A single tyrosine, the only one in its chain, sits on a strand of the target, a bacterial MoaD/ThiS family protein. The binder designed against it was a nanobody.

Target: MNASAKIQLKLYATLRKFLPDDCDELDIEPGSSVSDILKQLGIPDNEAKLIFIDGKKGAIDTILKGGERLGVFPPVGGG

Starting nanobody: QVQLVESGGGLVQAGGSLRLSCAASGSTFGIEAMGWYRQAPGKQRELVAVIIDEGIREYADSVEGRSTISSDNAKNTVYLQLSSLKPEDTAVYYCNAHLYDAANPYKYYPYWGQGTQVTVSS

That tyrosine, Y12, lay near other strand residues (K10, L50, F52, R69, F73), a helix carrying R16 and K17, and a loop running from L19 to D21. Bare names like these denote target residues; binder residues are marked as such or given by position, counted sequentially rather than by an antibody scheme.

Every structure and binding outcome here was computed, and nothing was measured. Each mutant was compared with the incumbent, the best design so far. The first incumbent, the starting nanobody, had no reliable predicted pose.

## Mutant 1

The swaps were E to K at position 32 (CDR1), V to Y at 50 (CDR2) and H to I at 98 (CDR3), none with known contacts. Predicted affinity decreased. The pose remained uncertain, leaving no contacts to explain why.

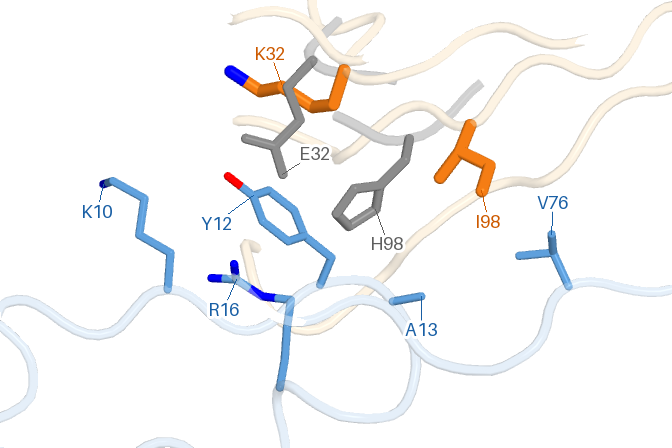
The swaps at 98 and 32 near target K10, Y12 and R16, with old side chains gray, new ones orange and target residues blue. Here and below, any dashes link polar atoms that lie close in one sampled model; the text counts only contacts that most of the models share.

## Mutant 2

Next came I to M at position 52 (CDR2) and Y to R at both 106 and 108 (CDR3), again with no established partners. This mutant was predicted to bind worse, and it found no dependable pose either.

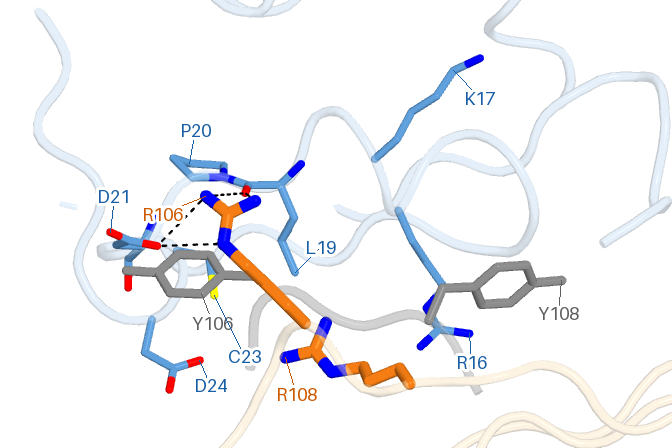
The arginine swaps at 106 and 108 near target R16, L19 and D21, with the old binder laid onto the new pose.

## Mutant 3

E to G at position 32 and D to S at 53 (CDR2) removed acidic side chains whose contacts were unknown. The result was expected to be a weaker binder. Its placement was too doubtful to implicate the lost charges.

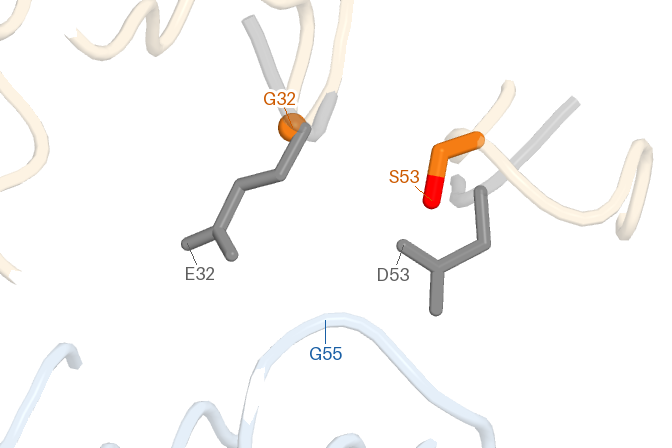
The swaps at 32 and 53 near target G55, with the old binder laid onto the new pose.

## Mutant 4

Still without contacts to compare, E to L at position 32 joined H to R at 98 and Y to E at 100 (CDR3). The set was predicted to destabilize the complex, whose geometry stayed unresolved.

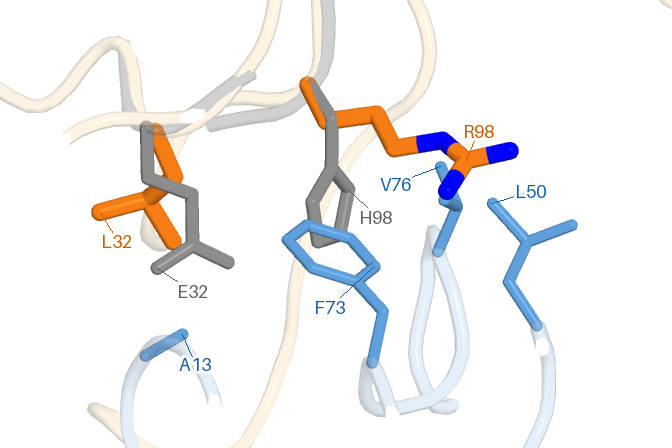
The swaps at 98 and 32 near target A13, L50 and F73, with the old binder laid onto the new pose.

## Mutant 5

This mutant combined I to K at position 52, H to F at 98 and Y to H at 100, all without known partners. It was predicted to bind more weakly. No credible pose emerged, and the starting nanobody remained the incumbent.

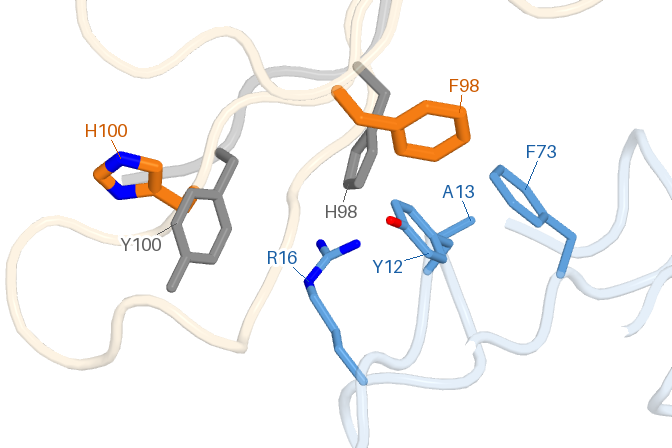
The swaps at 98 and 100 near target Y12, R16 and F73.

## Mutant 6

Y to R at position 106, where the tyrosine had no assignable contacts, was now made alone. Predicted affinity increased, and this became the incumbent.

A credible pose appeared, with the arginine hydrogen-bonding to the backbone of L19 and forming a salt bridge with D21. Its long, positive side chain probably suited a loop offering both backbone oxygens and an acid. In mutant 2, the accompanying swaps had apparently masked this benefit.

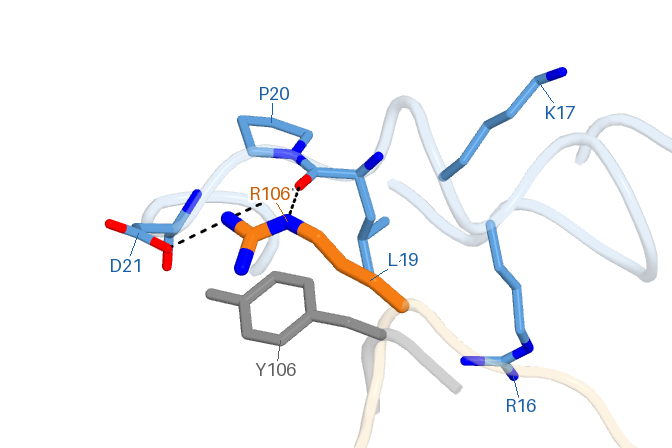
Y to R at position 106 beside target L19 and D21.

## Mutant 7

The swaps were E to D at position 32, E to S at 58 (CDR2) and H to N at 98. Binder E32 had packed on Y12 and paired with K10 and R16, binder E58 had met L50 and K57, and binder H98 had rested on F73. The mutant was predicted to bind more tightly and was kept.

The shorter acid retained Y12 and R16, the serine lay against L50 and F52, and the asparagine only grazed the target. Binder L47, E64 and P110 gained contacts with L50, K57 and G78, respectively. Smaller side chains may have let the surfaces settle together, though no swap could be credited individually.

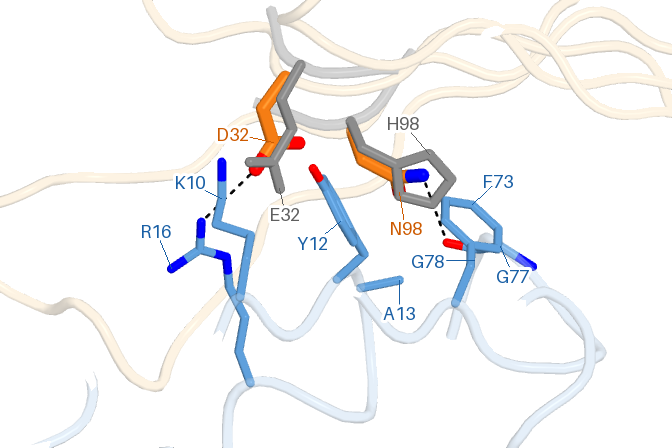
The swaps at 32 and 98 near target Y12, R16 and F73.

## Mutant 8

R to Y at position 106 restored the original residue in place of an arginine that engaged K17, L19 and D21. The reversal was predicted to bind worse and was dropped.

The tyrosine packed on L19 and hydrogen-bonded to D21, but offered neither the salt bridge nor the bond to the L19 backbone. This suggested that the loop favored arginine's charge and hydrogen-bond donors over a ring.

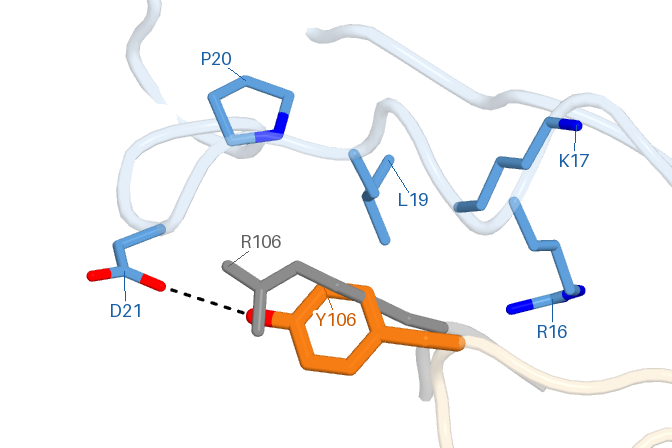
R to Y at position 106 beside target K17, L19 and D21.

## Mutant 9

D to Y at position 32 was paired with V to W at 50. The aspartate had contacted Y12 and R16, and the valine F73. Predicted affinity fell, so the incumbent stayed.

The new tyrosine touched Y12, R16 and the A13 backbone but could form no salt bridge, while the tryptophan still met F73. Contacts with L50, K57 and G78 were lost elsewhere, perhaps because the bulky rings shifted the binder.

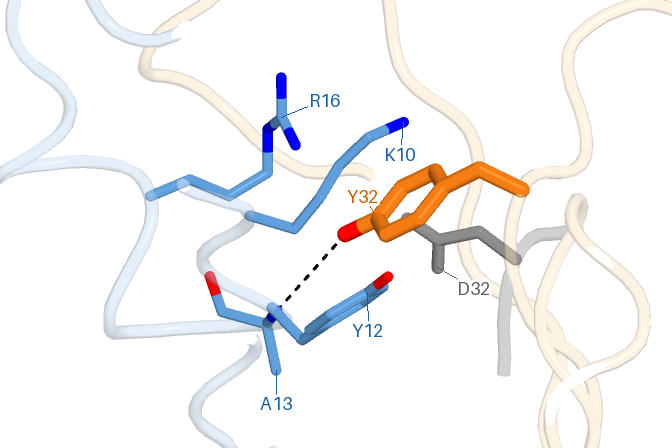
D to Y at position 32 near target Y12, A13 and R16.

## Mutant 10

Here the swaps were A to S at position 33 (CDR1), I to L at 52 and Y to T at 108. The alanine had touched F73, the isoleucine Y12 and F52, and the tyrosine A13, T14, G78 and G79. The mutant was expected to be a stronger binder and took over as incumbent.

The leucine reached F73 as well as Y12 and F52, the threonine packed on A13 and R16, and the serine made only glancing contact. Binder D32 gained a hydrogen bond to the A13 backbone. A closer fit around the aromatic rings and A13 plausibly outweighed the contacts lost at G77 and K57, among others.

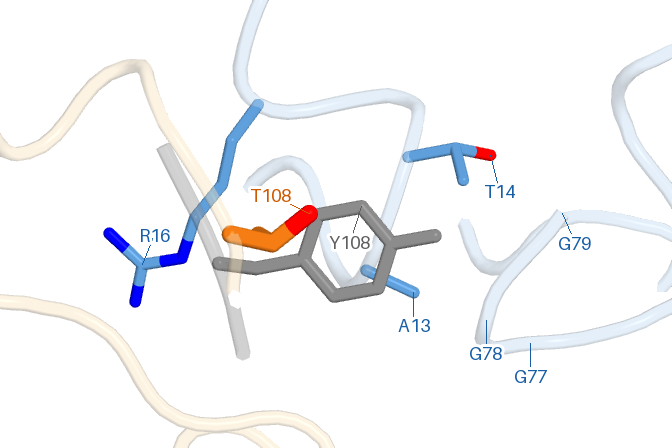
Y to T at position 108 near target A13, T14 and R16.

## Mutant 11

Within CDR3, N to S at position 98 came with R to K at 106 and P to D at 110. The asparagine had touched A13 and G77, the arginine K17, L19 and D21, and the proline G78. Predicted affinity decreased sharply, and the set was discarded.

The lysine held L19 but lost D21 and K17, hinting that positive charge alone could not replace arginine's reach and forked tip. The other swaps, which gave up G77 and G78, may have shared the blame.

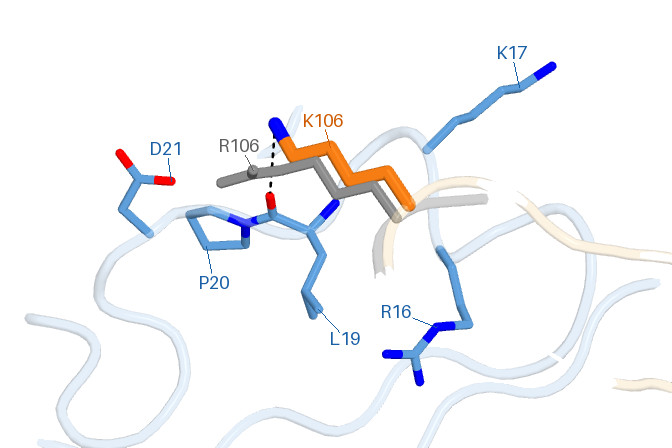
R to K at position 106 beside target K17, L19 and D21.

## Mutant 12

A to P at position 102 replaced a CDR3 residue with no lasting target contact. Predicted affinity was essentially unchanged, and the incumbent stood. The proline also stayed clear of the target, and the loop seemed to tolerate its rigidity.

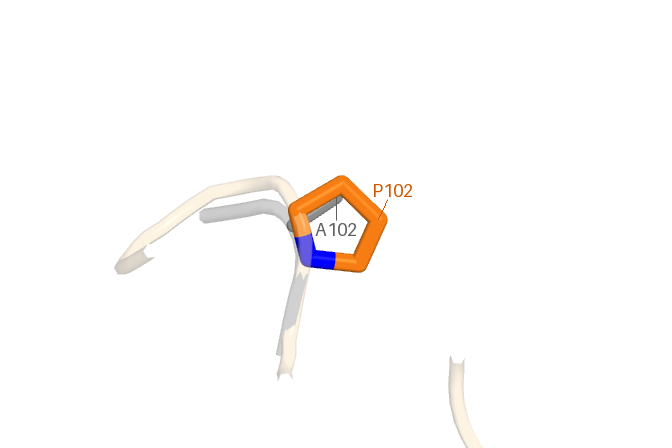
A to P at position 102, with no target residue close enough to draw.

## Mutant 13

D to I at position 53 removed an acid that had formed a salt bridge with K10. The mutant was predicted to bind about as well as the incumbent and was not adopted.

The isoleucine merely brushed Y12, but neighboring binder E54 gained contacts with Y12 and R69, possibly compensating for the lost bridge.

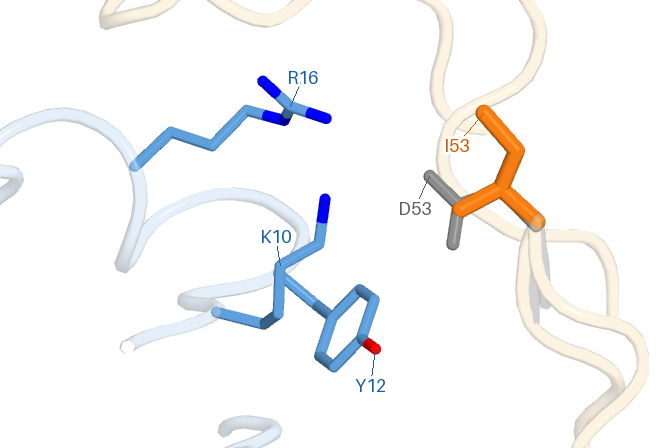
D to I at position 53 near target K10, Y12 and R16.

## Mutant 14

The swaps were N to H at position 98, R to Q at 106 and T to K at 108. The old residues had together covered A13, G77 and much of the stretch from R16 to D21. The mutant was predicted to bind far more weakly and was set aside.

No trustworthy pose survived. Glutamine could not form the D21 salt bridge, and lysine near R16 might have been repelled, but these causes could not be separated.

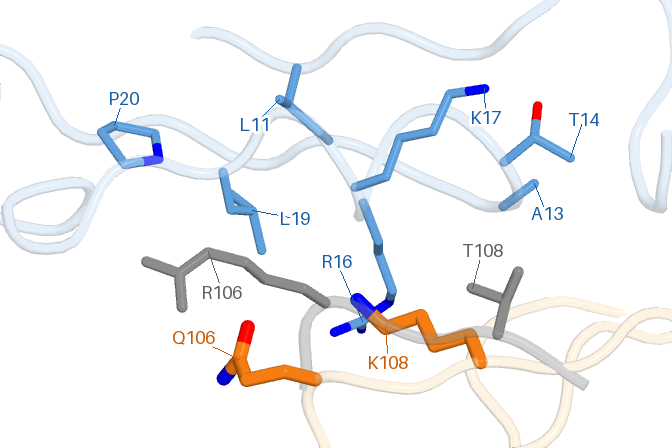
The swaps at 106 and 108 near target A13, R16 and L19, with the mutant laid onto the earlier design's pose.

## Mutant 15

In CDR2, E to D at position 54 accompanied R to T at 57. The glutamate had only skimmed Y12, and the arginine had no steady partner. The pair was predicted to stabilize the complex and was carried forward.

The aspartate packed against Y12, hydrogen-bonded to it and formed a salt bridge with R69, while binder D53 gained a bridge to R16. The threonine just grazed F52. A shorter acid and one less positive charge may both have suited this basic patch.

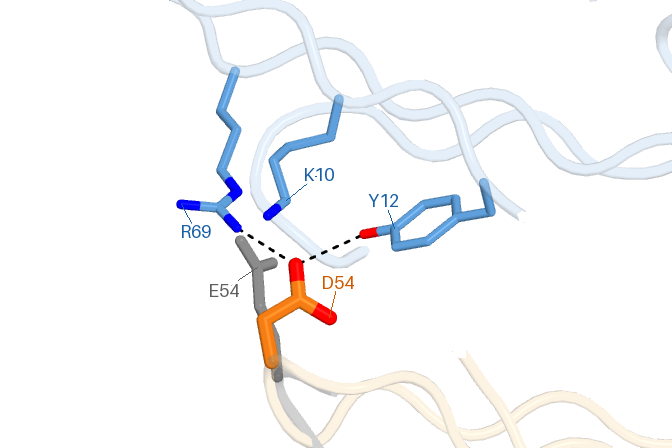
E to D at position 54 near target K10, Y12 and R69.

## Mutant 16

D to N at position 54 was combined with S to E at 58 and R to S at 106. The aspartate had held Y12 and R69, the serine F52, and the arginine R16, K17, L19 and D21. This was expected to be a much weaker binder, and the incumbent remained.

The asparagine hardly met Y12, and the new serine kept only a backbone hydrogen bond to K17. The glutamate reached L50 and K57, but that probably could not offset the salt bridges lost at R69, D21 and, through binder D53, R16.

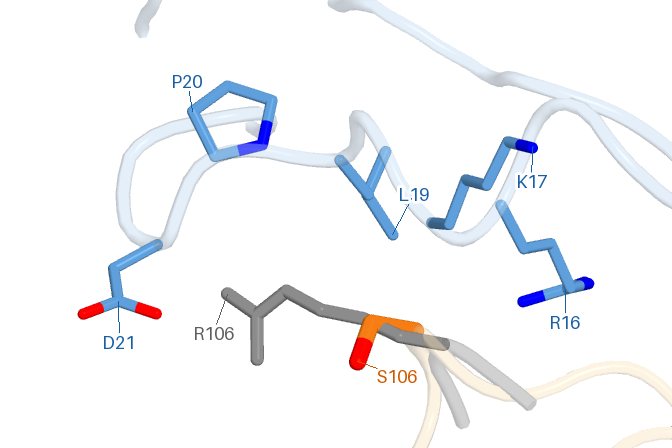
R to S at position 106 beside target K17, L19 and D21.

## Mutant 17

The swaps were L to F at position 52, D to N at 54 and Y to W at 100. The leucine had nestled against Y12, F52 and F73, the aspartate had engaged Y12 and R69, and the tyrosine had lain on R16. Predicted affinity dropped steeply, and the mutant was rejected.

The pose became unreliable even with binder R106 intact. Crowding by larger rings, loss of the acid, or both could have been responsible.

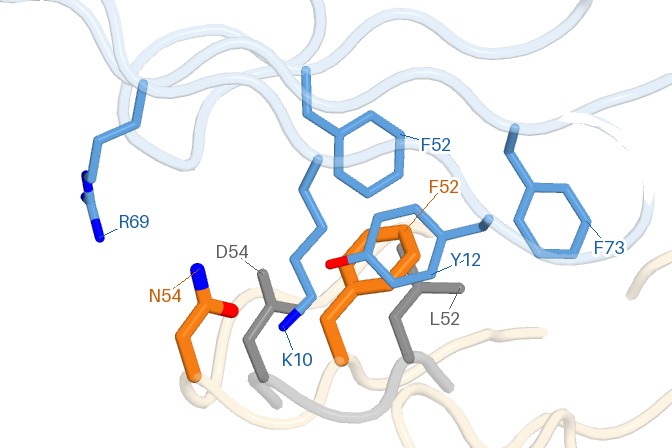
The swaps at 52 and 54 near target Y12, F52, R69 and F73.

## Mutant 18

N to D at position 104 and Y to F at 109 altered CDR3 residues that had no consistent target contact. Predicted affinity held about level, so the incumbent was retained. Neither new residue engaged the target, and binder R106 lost its backbone bond to K17 at no evident cost.

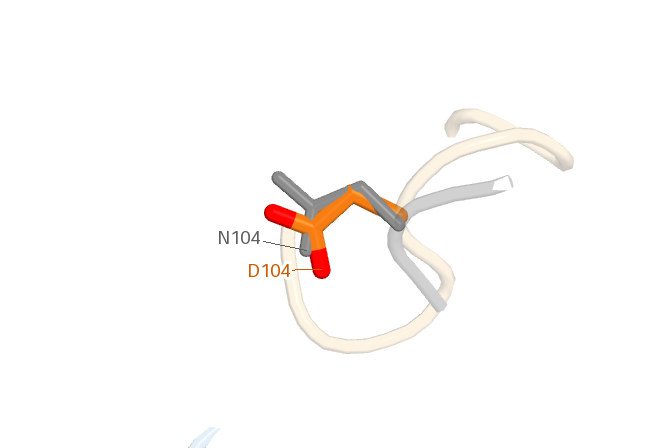
N to D at position 104, with no target residue within drawing range.

## What the target favored

The best design was mutant 15, which also carried the swaps of mutants 6, 7 and 10. It was predicted to bind far better than the start, with moderate confidence in its modelled interface.

Final nanobody: QVQLVESGGGLVQAGGSLRLSCAASGSTFGIDSMGWYRQAPGKQRELVAVILDDGITSYADSVEGRSTISSDNAKNTVYLQLSSLKPEDTAVYYCNANLYDAANPRKTYPYWGQGTQVTVSS

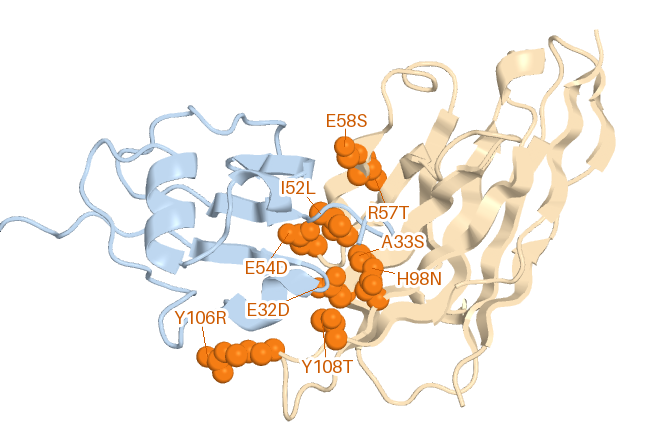
The final complex, with the target pale blue, the binder pale orange and side chains that differ from the start as orange spheres.

The predictions most clearly favored arginine at position 106, reaching the L19 backbone and D21. They also favored short acids at 32 and 54, flanking Y12 and pairing with R16 and R69, although these arrived with other swaps. The acid at 53 bridged to K10 and R16 but had been replaceable when tested earlier.

The aromatic surface of Y12, F52 and F73 appeared to suit moderate aliphatic side chains, valine at 50 and leucine at 52. Compact polar residues fitted at 58, 98 and 108, binder Y100 lay on R16, and framework positions 37, 47 and 112 covered V76 and L50. Positions 102, 104 and 109 mattered little.

The predictions argued against replacing the arginine at 106, even with lysine. Less certainly, since the swaps came in groups, they disfavored neutralizing positions 32 or 54 and putting large rings at 32, 50 or 52.